Side-chain substitutions in a minibinder for a METTL21D-like methyltransferase

The target was the protein N-lysine methyltransferase METTL21D-like isoform X1 of Rhopilema esculentum, or possibly one domain of it. All structures and binding outcomes here were computed rather than measured, and may be mistaken.

Target sequence: MANYFVRELELNNCSLEIYQQLEGDVGCVVWDAAITLAKYIDLQQSKGQMQWKGMNVIELGAGTGIVGLAAATLGLFSFRANVTITDLPEFIPLMEKNISLNTKSFKEAKITAKKLKWGEDLENFTSTYDVILMADLIYYKESIEPLIQTMVGLSSKGTKILMSHEERTTGNKQELERQFFELAKEHFEIKKILLEEQDSVYSSEDIYIHEMERKCK

Starting design: MMTENEILIQAVQQIQSGGHRRMTQDEAAELIAEVLEKAAGLPEEEQVEILEKVFMYLEKFKLRLREV

Backbone model:
């Protein structure tokens, strides 16, 4: 299997080995925003700030799956947690390979890969999730509204959405960011996670983490 | 002779090897020079495609920012 190459991620209690590939438009590699989010949830677990025991977790646009895999390794997550990582069908083989490669790190957690195209019917998913993970998904204009629809369809009052996003200054990317947050604010309360609350090494002024929850009204 | 994909993998691995430290402009210039050297034997269309992807990865891995 030709052109995989590995990136390792050290977490507090284990190390993940993540296969990457460069086929397609931009390839499927571990991006900085994914590292930032994975390190953030690992830090929050180690501080006792996140108690996700028994939770249903879904990652949107997972790519390599590294964030969802990291979630599956966390102590309280791993115990009875159910993690679903999702992307387009062509990414399923890579995600399944990364799940199998790291199986011993998940303990009793269940982690599966499922295809999901944003904006499509969610009949094959639970109606809501406890946690939605999103890393670096604001890229194409035509995907913004479908992504919001999917976020709404998978969430309810009590769902926590954690989204990391790298700021880009080229092309129309700043406008895409603005459009995403304008639409998201119609459905979600949005809180920016301060840099000092993030990992002291694996963080950047240009990578934001937002916590989102469904609006009460 | 390296293939396009092998050259790209090496470039991405070099970009990723910085861990938490961003590649400087001088380091990026050295990477681009190495990529051009490795790609010199390939068709011109492939050389252009390789460079476009390398610039994209440099942008996505925060290489456009100076040290913070």
């Amino acid at each position: 299997m030709a052109n995989y190459f590995v990136r390792e991620l050290e977490l507090n209690n284990c190390s993940l080995e993540i296969y990457q590939q460069l086929e397609g438009d931009v390839g499927c590699v571990v991006w900085d925003a994914a590292i930032t989010l994975a390190k953030y949830i690992d830090l929050q677990q180690s501080k006792g700030q996140m108690q996700w025991k028994g939770m249903n977790v879904i990652e949107l646009g997972a790519g390599t799956g590294i964030v969802g895999l990291a979630a599956a390794t966390l102590g309280l997550f791993s115990f009875r947690a159910n993690v679903t990582i999702t992307d387009l069908p062509e990414f399923i083989p890579l995600m399944e390979k990364n799940i199998s490669l790291n199986t011993k790190s998940f303990k009793e957690a269940k982690i599966t890969a499922k295809k999901l195209k944003w904006g499509e019917d969610l009949e094959n998913f639970t109606s809501t999730y406890d946690v939605i993970l999103m890393a670096d998904l604001i890229y194409y204009k035509e995907s913004i509204e479908p992504l919001i629809q999917t976020m709404v369809g998978l969430s309810s009052k009590g769902t926590k959405i954690l989204m990391s996003h790298e700021e880009r200054t080229t092309g129309n990317k700043q406008e895409l960011e603005r459009q995403f947050f304008e639409l998201a604010k119609e459905h979600f309360e949005i809180k920016k996670i301060l840099l000092e609350e993030q990992d002291s090494v694996y963080s950047s002024e240009d990578i934001y983490i937002h916590e989102m929850e469904r609006k009460c009204k | 002779m390296m293939t396009e994909n092998e050259i790209l993998i090496q470039a991405v691995q070099q970009i990723q090897s910085g861990g938490h430290r961003r590649m400087t402009q001088d380091e990026a210039a050295e990477l681009i020079a190495e990529v051009l050297e490795k790609a010199a034997g390939l068709p011109e269309e492939e050389q252009v495609e390789i460079l476009e992807k390398v610039f994209m990865y440099l942008e996505k891995f925060k290489l456009r920012l100076r040290e913070v």

The 68-residue binder lay against the target with its first and third helices. Helix 1 covered target Asn3, Phe5 and Leu22 and reached target Arg7 and Gln20. Helix 3 rested on a target loop bearing Val26, Val29 and Trp31, and extended to target Thr170. Each mutant was made from, and compared with, the best design so far, called the reference. Residues belong to the binder unless assigned to the target.

1. The first mutant combined V12H, Q16P and E59K. Val12 had packed on target Phe5. Gln16 had lain against target Arg7, hydrogen-bonding to target Gln20 and the target Val30 backbone, and Glu59 had hydrogen-bonded to target Thr170. The mutant was predicted to perform far worse than the reference. No reliable pose emerged. Proline cannot reproduce glutamine's bonds and disrupts helices, making it a plausible contributor.

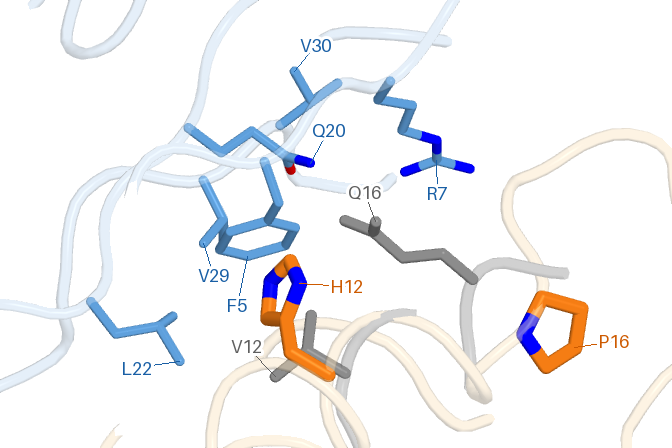
Q16P and V12H, overlaid on the earlier pose near target Phe5, Arg7 and Gln20, with old side chains gray, new ones orange and target residues blue. Each close-up shows one of several predicted models, with close polar atoms joined by dashes; a bond that most other predictions lack is treated as absent in the text.

2. Next came I9V, Q16Y, E59H and K60Y. Besides Gln16 and Glu59, these replaced Ile9, which touched target Asn3, Phe5 and Leu22, and Lys60, which lay on target Trp31 and Tyr139 near the like-charged target Arg168. Predicted affinity was greatly lowered. The complex could not be modelled with confidence, perhaps because rings fitted poorly where flexible polar chains had been.

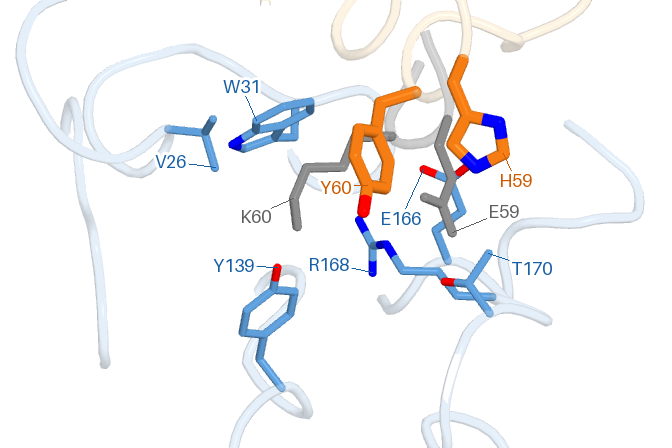
K60Y and E59H beside target Trp31, Arg168 and Thr170.

3. H20Y, R22K and L65D altered loop residues. His20 had touched target Val201, Arg22 had grazed target Ser204 and Asp206, and Leu65 had no lasting contact. Set against the reference, this mutant's computed binding was far superior, and it became the reference. Tyr20 packed among target Asp32, Tyr202, Ser203, Ser204 and Ile207, hydrogen-bonding to target Thr36 and the backbone of target Asp32 and Thr36. Lys22 formed salt bridges with target Asp32 and Glu166, while Asp65 stayed free. A polar-tipped ring and a well-placed cation probably suited this acidic region, although their contributions were not separated.

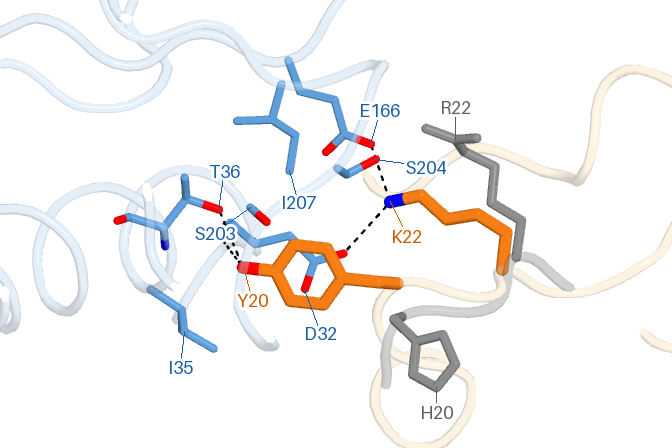
H20Y and R22K near target Asp32, Thr36 and Glu166, with the old binder overlaid on the new pose.

4. Y20P, E49K and K60Q replaced the new tyrosine, the non-contacting Glu49, and Lys60, whose backbone now bonded to target Arg168. The binder's predicted hold loosened. Gln60 preserved the lysine's contacts and Lys49 made none, but Pro20 touched only target Tyr202 and Ser203. Losing the tyrosine's packing and hydrogen bonds was the likeliest cause.

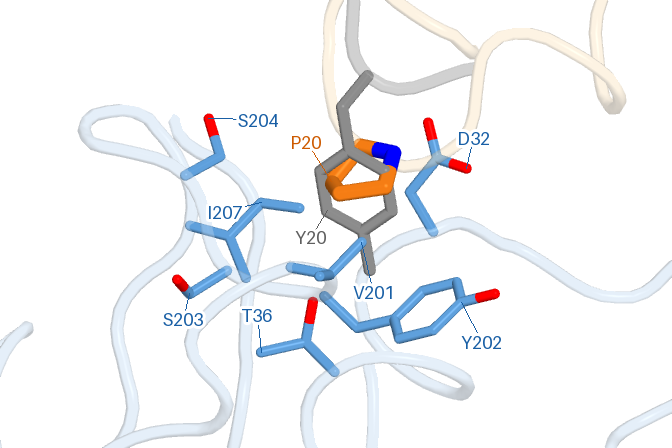
Y20P beside target Asp32, Thr36, Tyr202 and Ser203.

5. N5G, I9L, Q16F and E59Y followed. Asn5 had brushed target Asn3 and Leu22, Ile9 had packed on target Phe5 and Leu22, and Gln16 and Glu59 had retained their hydrogen bonds. Modelled binding moved sharply downward, leaving no dependable pose. Phenylalanine lacks glutamine's bonding amide, and glycine may also have weakened helix 1.

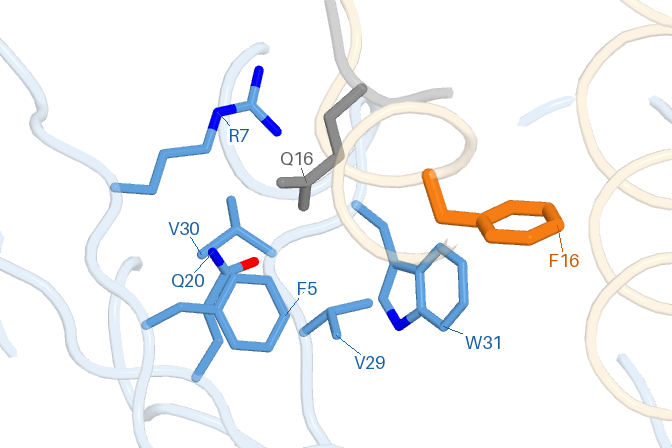
Q16F, overlaid on the earlier pose near target Arg7, Gln20 and Val30.

6. Q16V, K22H, Y57L and K60Y changed Gln16, the salt-bridging Lys22, and two residues resting on target Trp31. Tyr57 had also touched target Leu22 and bonded to the target Val26 backbone. This mutant was expected to be much the weaker binder. Its placement was uncertain, and with polar and aromatic contacts removed together, no single cause could be assigned.

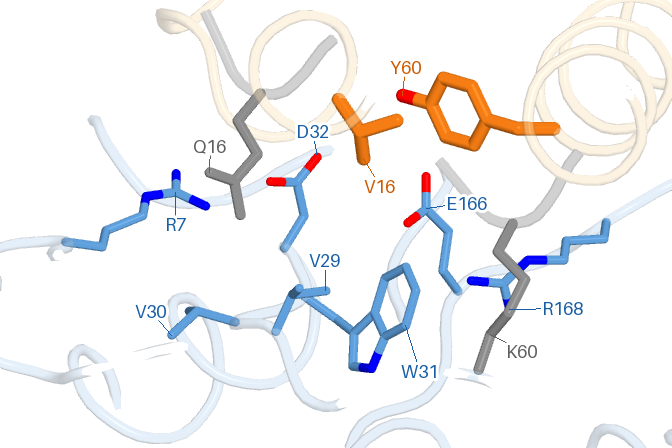
K60Y and Q16V, overlaid on the earlier pose near target Arg7, Trp31 and Arg168.

7. L8R, Q16L, K53R and Y57W again replaced Gln16 and Tyr57, along with Leu8 and Lys53, which had both skimmed target Leu22. The mutant performed far worse in the prediction, and no convincing complex formed. Leucine approximates glutamine's size without its polarity, suggesting that bulk alone was insufficient at position 16, though tryptophan may also have crowded position 57.

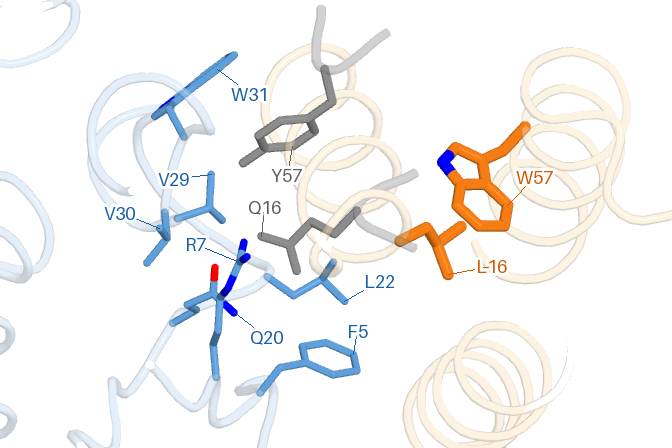
Q16L and Y57W near target Gln20, Leu22 and Trp31.

8. N5E, K60D and F61Y altered the peripheral Asn5, Lys60 on target Trp31, and Phe61, which packed on target Val29 and Trp31. Computed affinity was lowered. Yet Glu5 bonded to target Asn3, Asp60 paired with target Arg168 and bonded to target Tyr139, and Tyr61 bonded to the target Val30 backbone. Gln16 lost its own bond to that backbone, and Lys62 lost contacts with target Glu166 and Glu167. The new bonds may simply have come at the expense of existing ones.

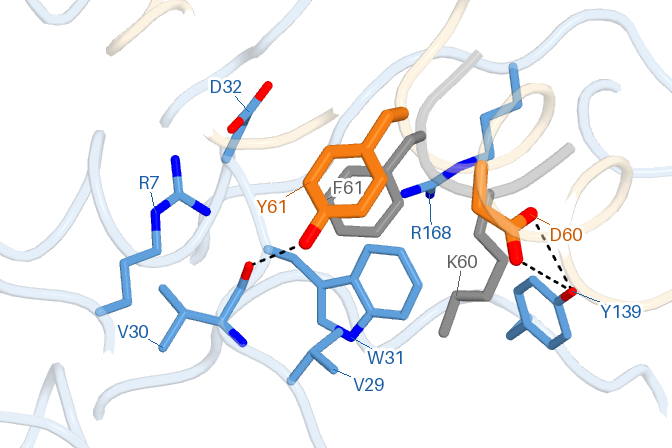
K60D and F61Y beside target Val30, Trp31, Tyr139 and Arg168.

9. K22D, Y57L, K60S and F61Y replaced the lysine bridging target Asp32 and Glu166 and three residues lying on target Trp31. Predicted binding was inferior to that of the reference. Asp22 lost contact, Leu57 only grazed target Val26, Ser60 left target Tyr139, and Tyr61 again bonded to the target Val30 backbone. Arg21 took over the salt bridges, possibly cushioning the charge reversal.

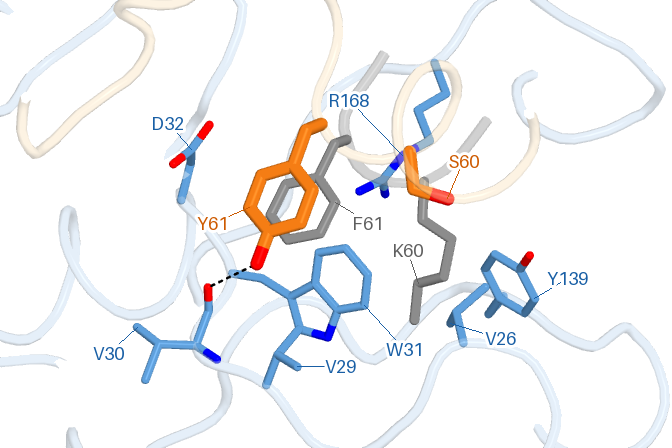
F61Y and K60S beside target Val30, Trp31 and Arg168.

10. Q13V, M56K, E59L and K62V came next. Gln13 had packed on target Phe5, Met56 on target Val26, and Glu59 had bonded to target Thr170. Lys62 had bonded to the target Glu167 backbone and paired with target Asp206. The modelled hold loosened greatly, and the binder adopted a different pose. Val13 touched target Phe5 and Leu22, Leu59 and Val62 lost contact, and Lys56 took over the polar partners of Lys62. Relocating the positive charge may have pulled helix 3 out of register.

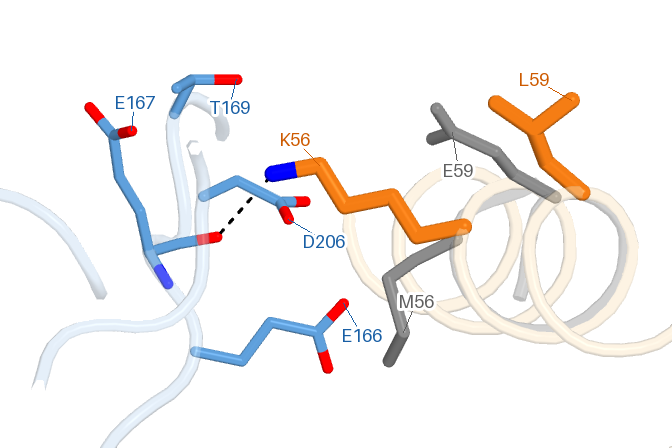
M56K and E59L near target Glu167 and Asp206, with the old binder overlaid on the new pose.

11. Y20Q, K22D, Y57L and F61Y altered both loop residues bound to target Asp32 and both rings on target Trp31. Predicted binding moved far downward. Gln20 kept some hydrogen bonds but packed less widely, Asp22 lay near the like-charged target Asp206, and Leu57 scarcely reached the target. Tyr61 bonded as before, while Glu59 lost its hydrogen bond and Lys62 its salt bridge. Reduced packing and charge repulsion probably compounded each other.

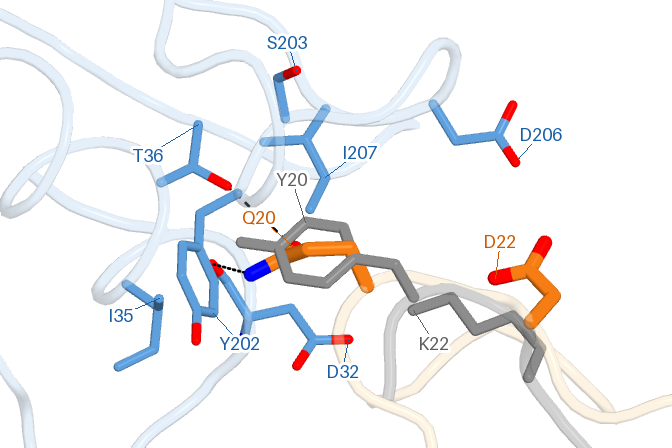
Y20Q and K22D near target Asp32, Thr36 and Asp206.

12. Q13S, Q16M, K22R and E59N replaced Gln13 on target Phe5, the hydrogen-bonding Gln16 and Glu59, and the salt-bridging Lys22. This mutant was predicted to be a far weaker binder, and it found no trustworthy pose. Methionine is flexible like glutamine but lacks its amide, and asparagine may have been too short to reach target Thr170.

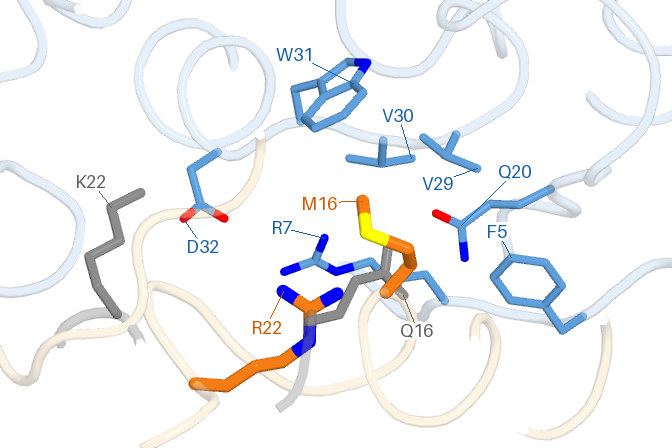
Q16M and K22R near target Arg7, Gln20 and Asp32.

13. Y57P, E59K, F61W and D65P changed the rings on target Trp31, the glutamate at target Thr170 and the free Asp65. The mutant's computed performance was far worse, with no well-defined pose. Proline probably distorted helix 3, and Lys59 may have been unwelcome near target Lys173.

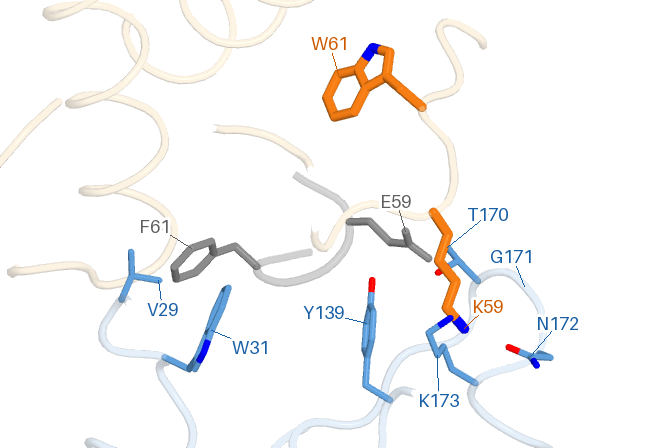
F61W and E59K, overlaid on the earlier pose near target Trp31, Thr170 and Lys173.

14. V12F, K22R, Y57L and K60L replaced Val12, which touched target Phe5 and Leu22, together with the salt-bridging Lys22 and Tyr57 and Lys60 on target Trp31. Predicted affinity was greatly lowered. Phe12 additionally reached target Val29, and Arg22 added a bridge to target Asp206. However, Leu57 left target Trp31, Leu60 touched only that residue, and Ile9 left target Leu22. Poorer packing along helix 3 may have outweighed the gains.

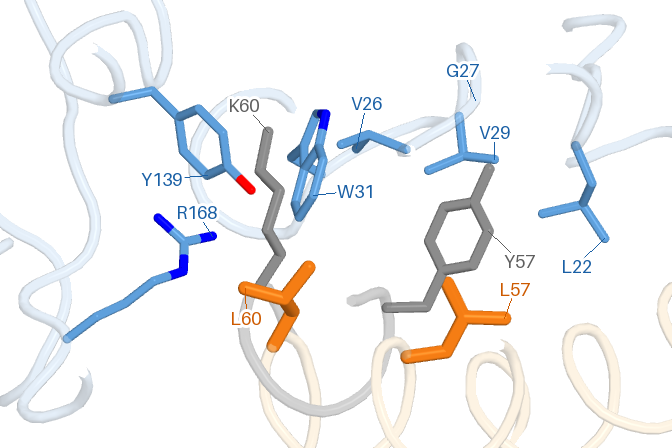
K60L and Y57L near target Leu22, Trp31 and Arg168.

15. M2E, G18A, Y57F and K60Q altered two non-contacting residues, along with Tyr57 and Lys60 on target Trp31. Modelled binding was superior, and this mutant became the reference. Phe57 gave up the bond to the target Val26 backbone but packed on target Leu22, Val29 and Trp31. Gln60 kept target Trp31 and the backbone bond to target Arg168. The ring at position 57 thus seemed more important than its hydroxyl. Glu2 and Ala18 made no contact, though alanine may have steadied helix 1. No substitution could be credited alone, and K60Q had also appeared in the less favorable mutant 4.

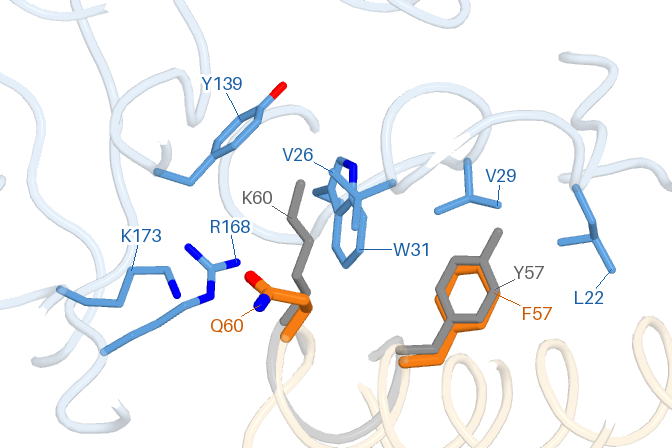
Y57F and K60Q beside target Leu22, Val29, Trp31 and Arg168.

16. L8Y, V12I, K53Y and Q60P followed. Leu8 had brushed target Leu22, Val12 had packed on target Phe5 and Leu22, Lys53 had bonded to the target Leu22 backbone, and Gln60 had rested on target Trp31. The predicted hold loosened markedly, and the pose shifted. Both new tyrosines packed on target Leu22, but Ile12 left it, Pro60 left target Trp31, and Tyr20 lost its bonds to the target Asp32 and Thr36 backbone. Added bulk and a helix-breaking proline may have displaced the binder.

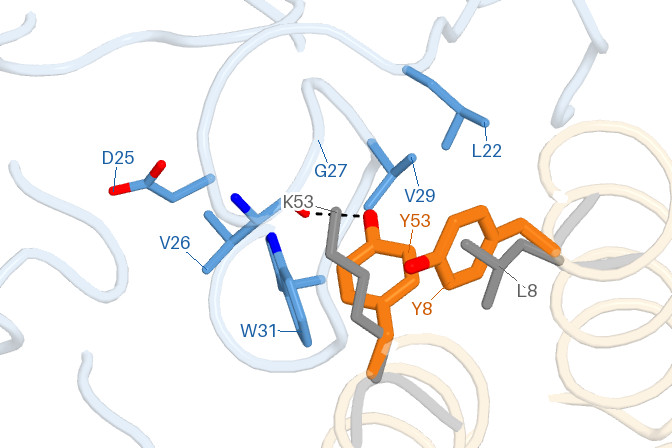
K53Y and L8Y near target Leu22 and Val26, with the old binder overlaid on the new pose.

17. Q14R, E49K and F55K changed residues with no persistent target contact. Computed binding moved neither up nor down appreciably, and the reference was retained. The new side chains also stayed clear of the target, which probably explained why the added positive charge mattered little.

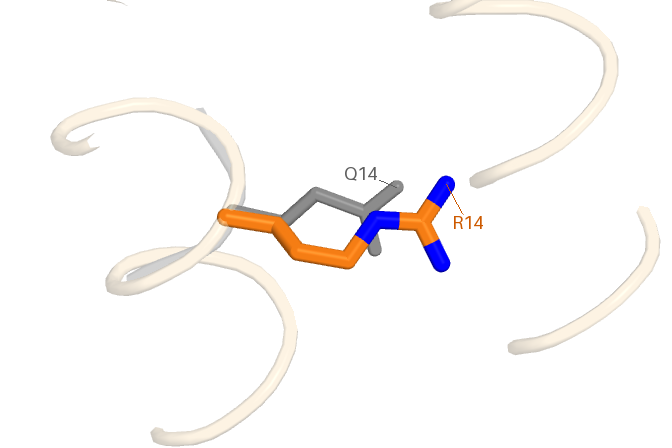
Q14R, with no target residue near enough to be drawn.

18. E4T, A40K and F55K altered one non-contacting position in each helix. The mutant was predicted to be about as good a binder as the reference, which was kept. None of the replacements engaged the target, so the interface was presumably undisturbed.

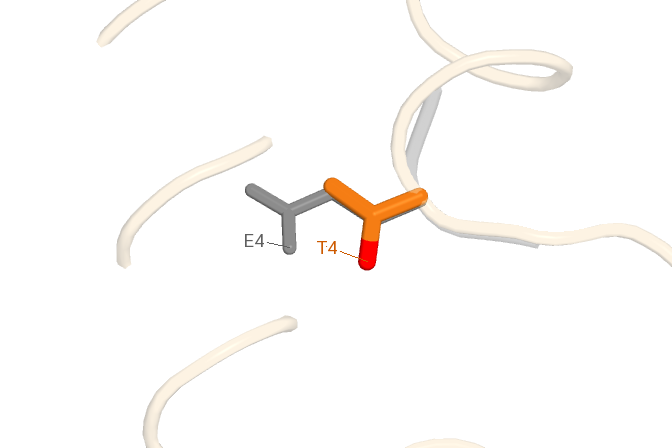
E4T, with no target residue within drawing range.

The best design was mutant 15, carrying M2E, G18A, H20Y, R22K, Y57F, K60Q and L65D. Its interface was modelled with confidence, and its predicted binding far exceeded that of the starting design.

Final design: METENEILIQAVQQIQSAGYRKMTQDEAAELIAEVLEKAAGLPEEEQVEILEKVFMFLEQFKLRDREV

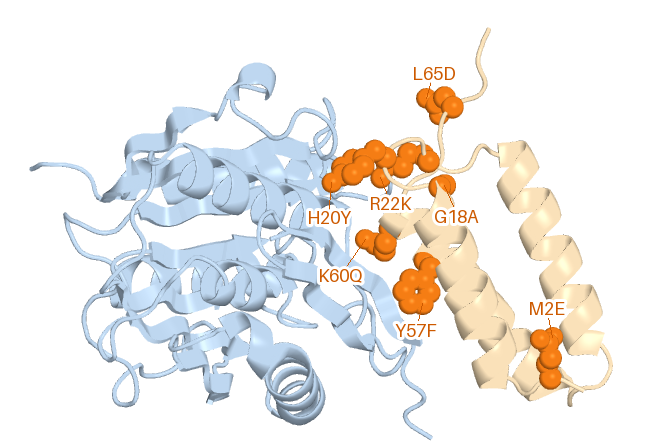
The final complex, with the target pale blue, the binder pale orange and side chains differing from the start as orange spheres.

For this target, the predictions favored compact hydrophobic residues at binder positions 9 and 12 against target Phe5, and glutamine at 16 to bond with target Gln20 and the target Val30 backbone. Every mutant lacking Gln16 lost a reliable pose, although each carried other substitutions. In the following loop, they favored tyrosine at 20 between target Asp32, Thr36 and residues 202–207, and lysine at 22 facing target Asp32 and Glu166. Around target Trp31, they favored phenylalanines at 57 and 61 with glutamine at 60, flanked by Met56 on target Val26, Glu59 at target Thr170 and Lys62 near target Asp206.

The predictions disfavored mutants with proline at the interface, an acid at 22, leucine at 57, tyrosine at 61 or any replacement of Glu59, all tested only in combination. Non-contacting positions 4, 14, 40, 49 and 55 tolerated the changes tried, whereas extra contacts brought no predicted benefit when established ones were lost.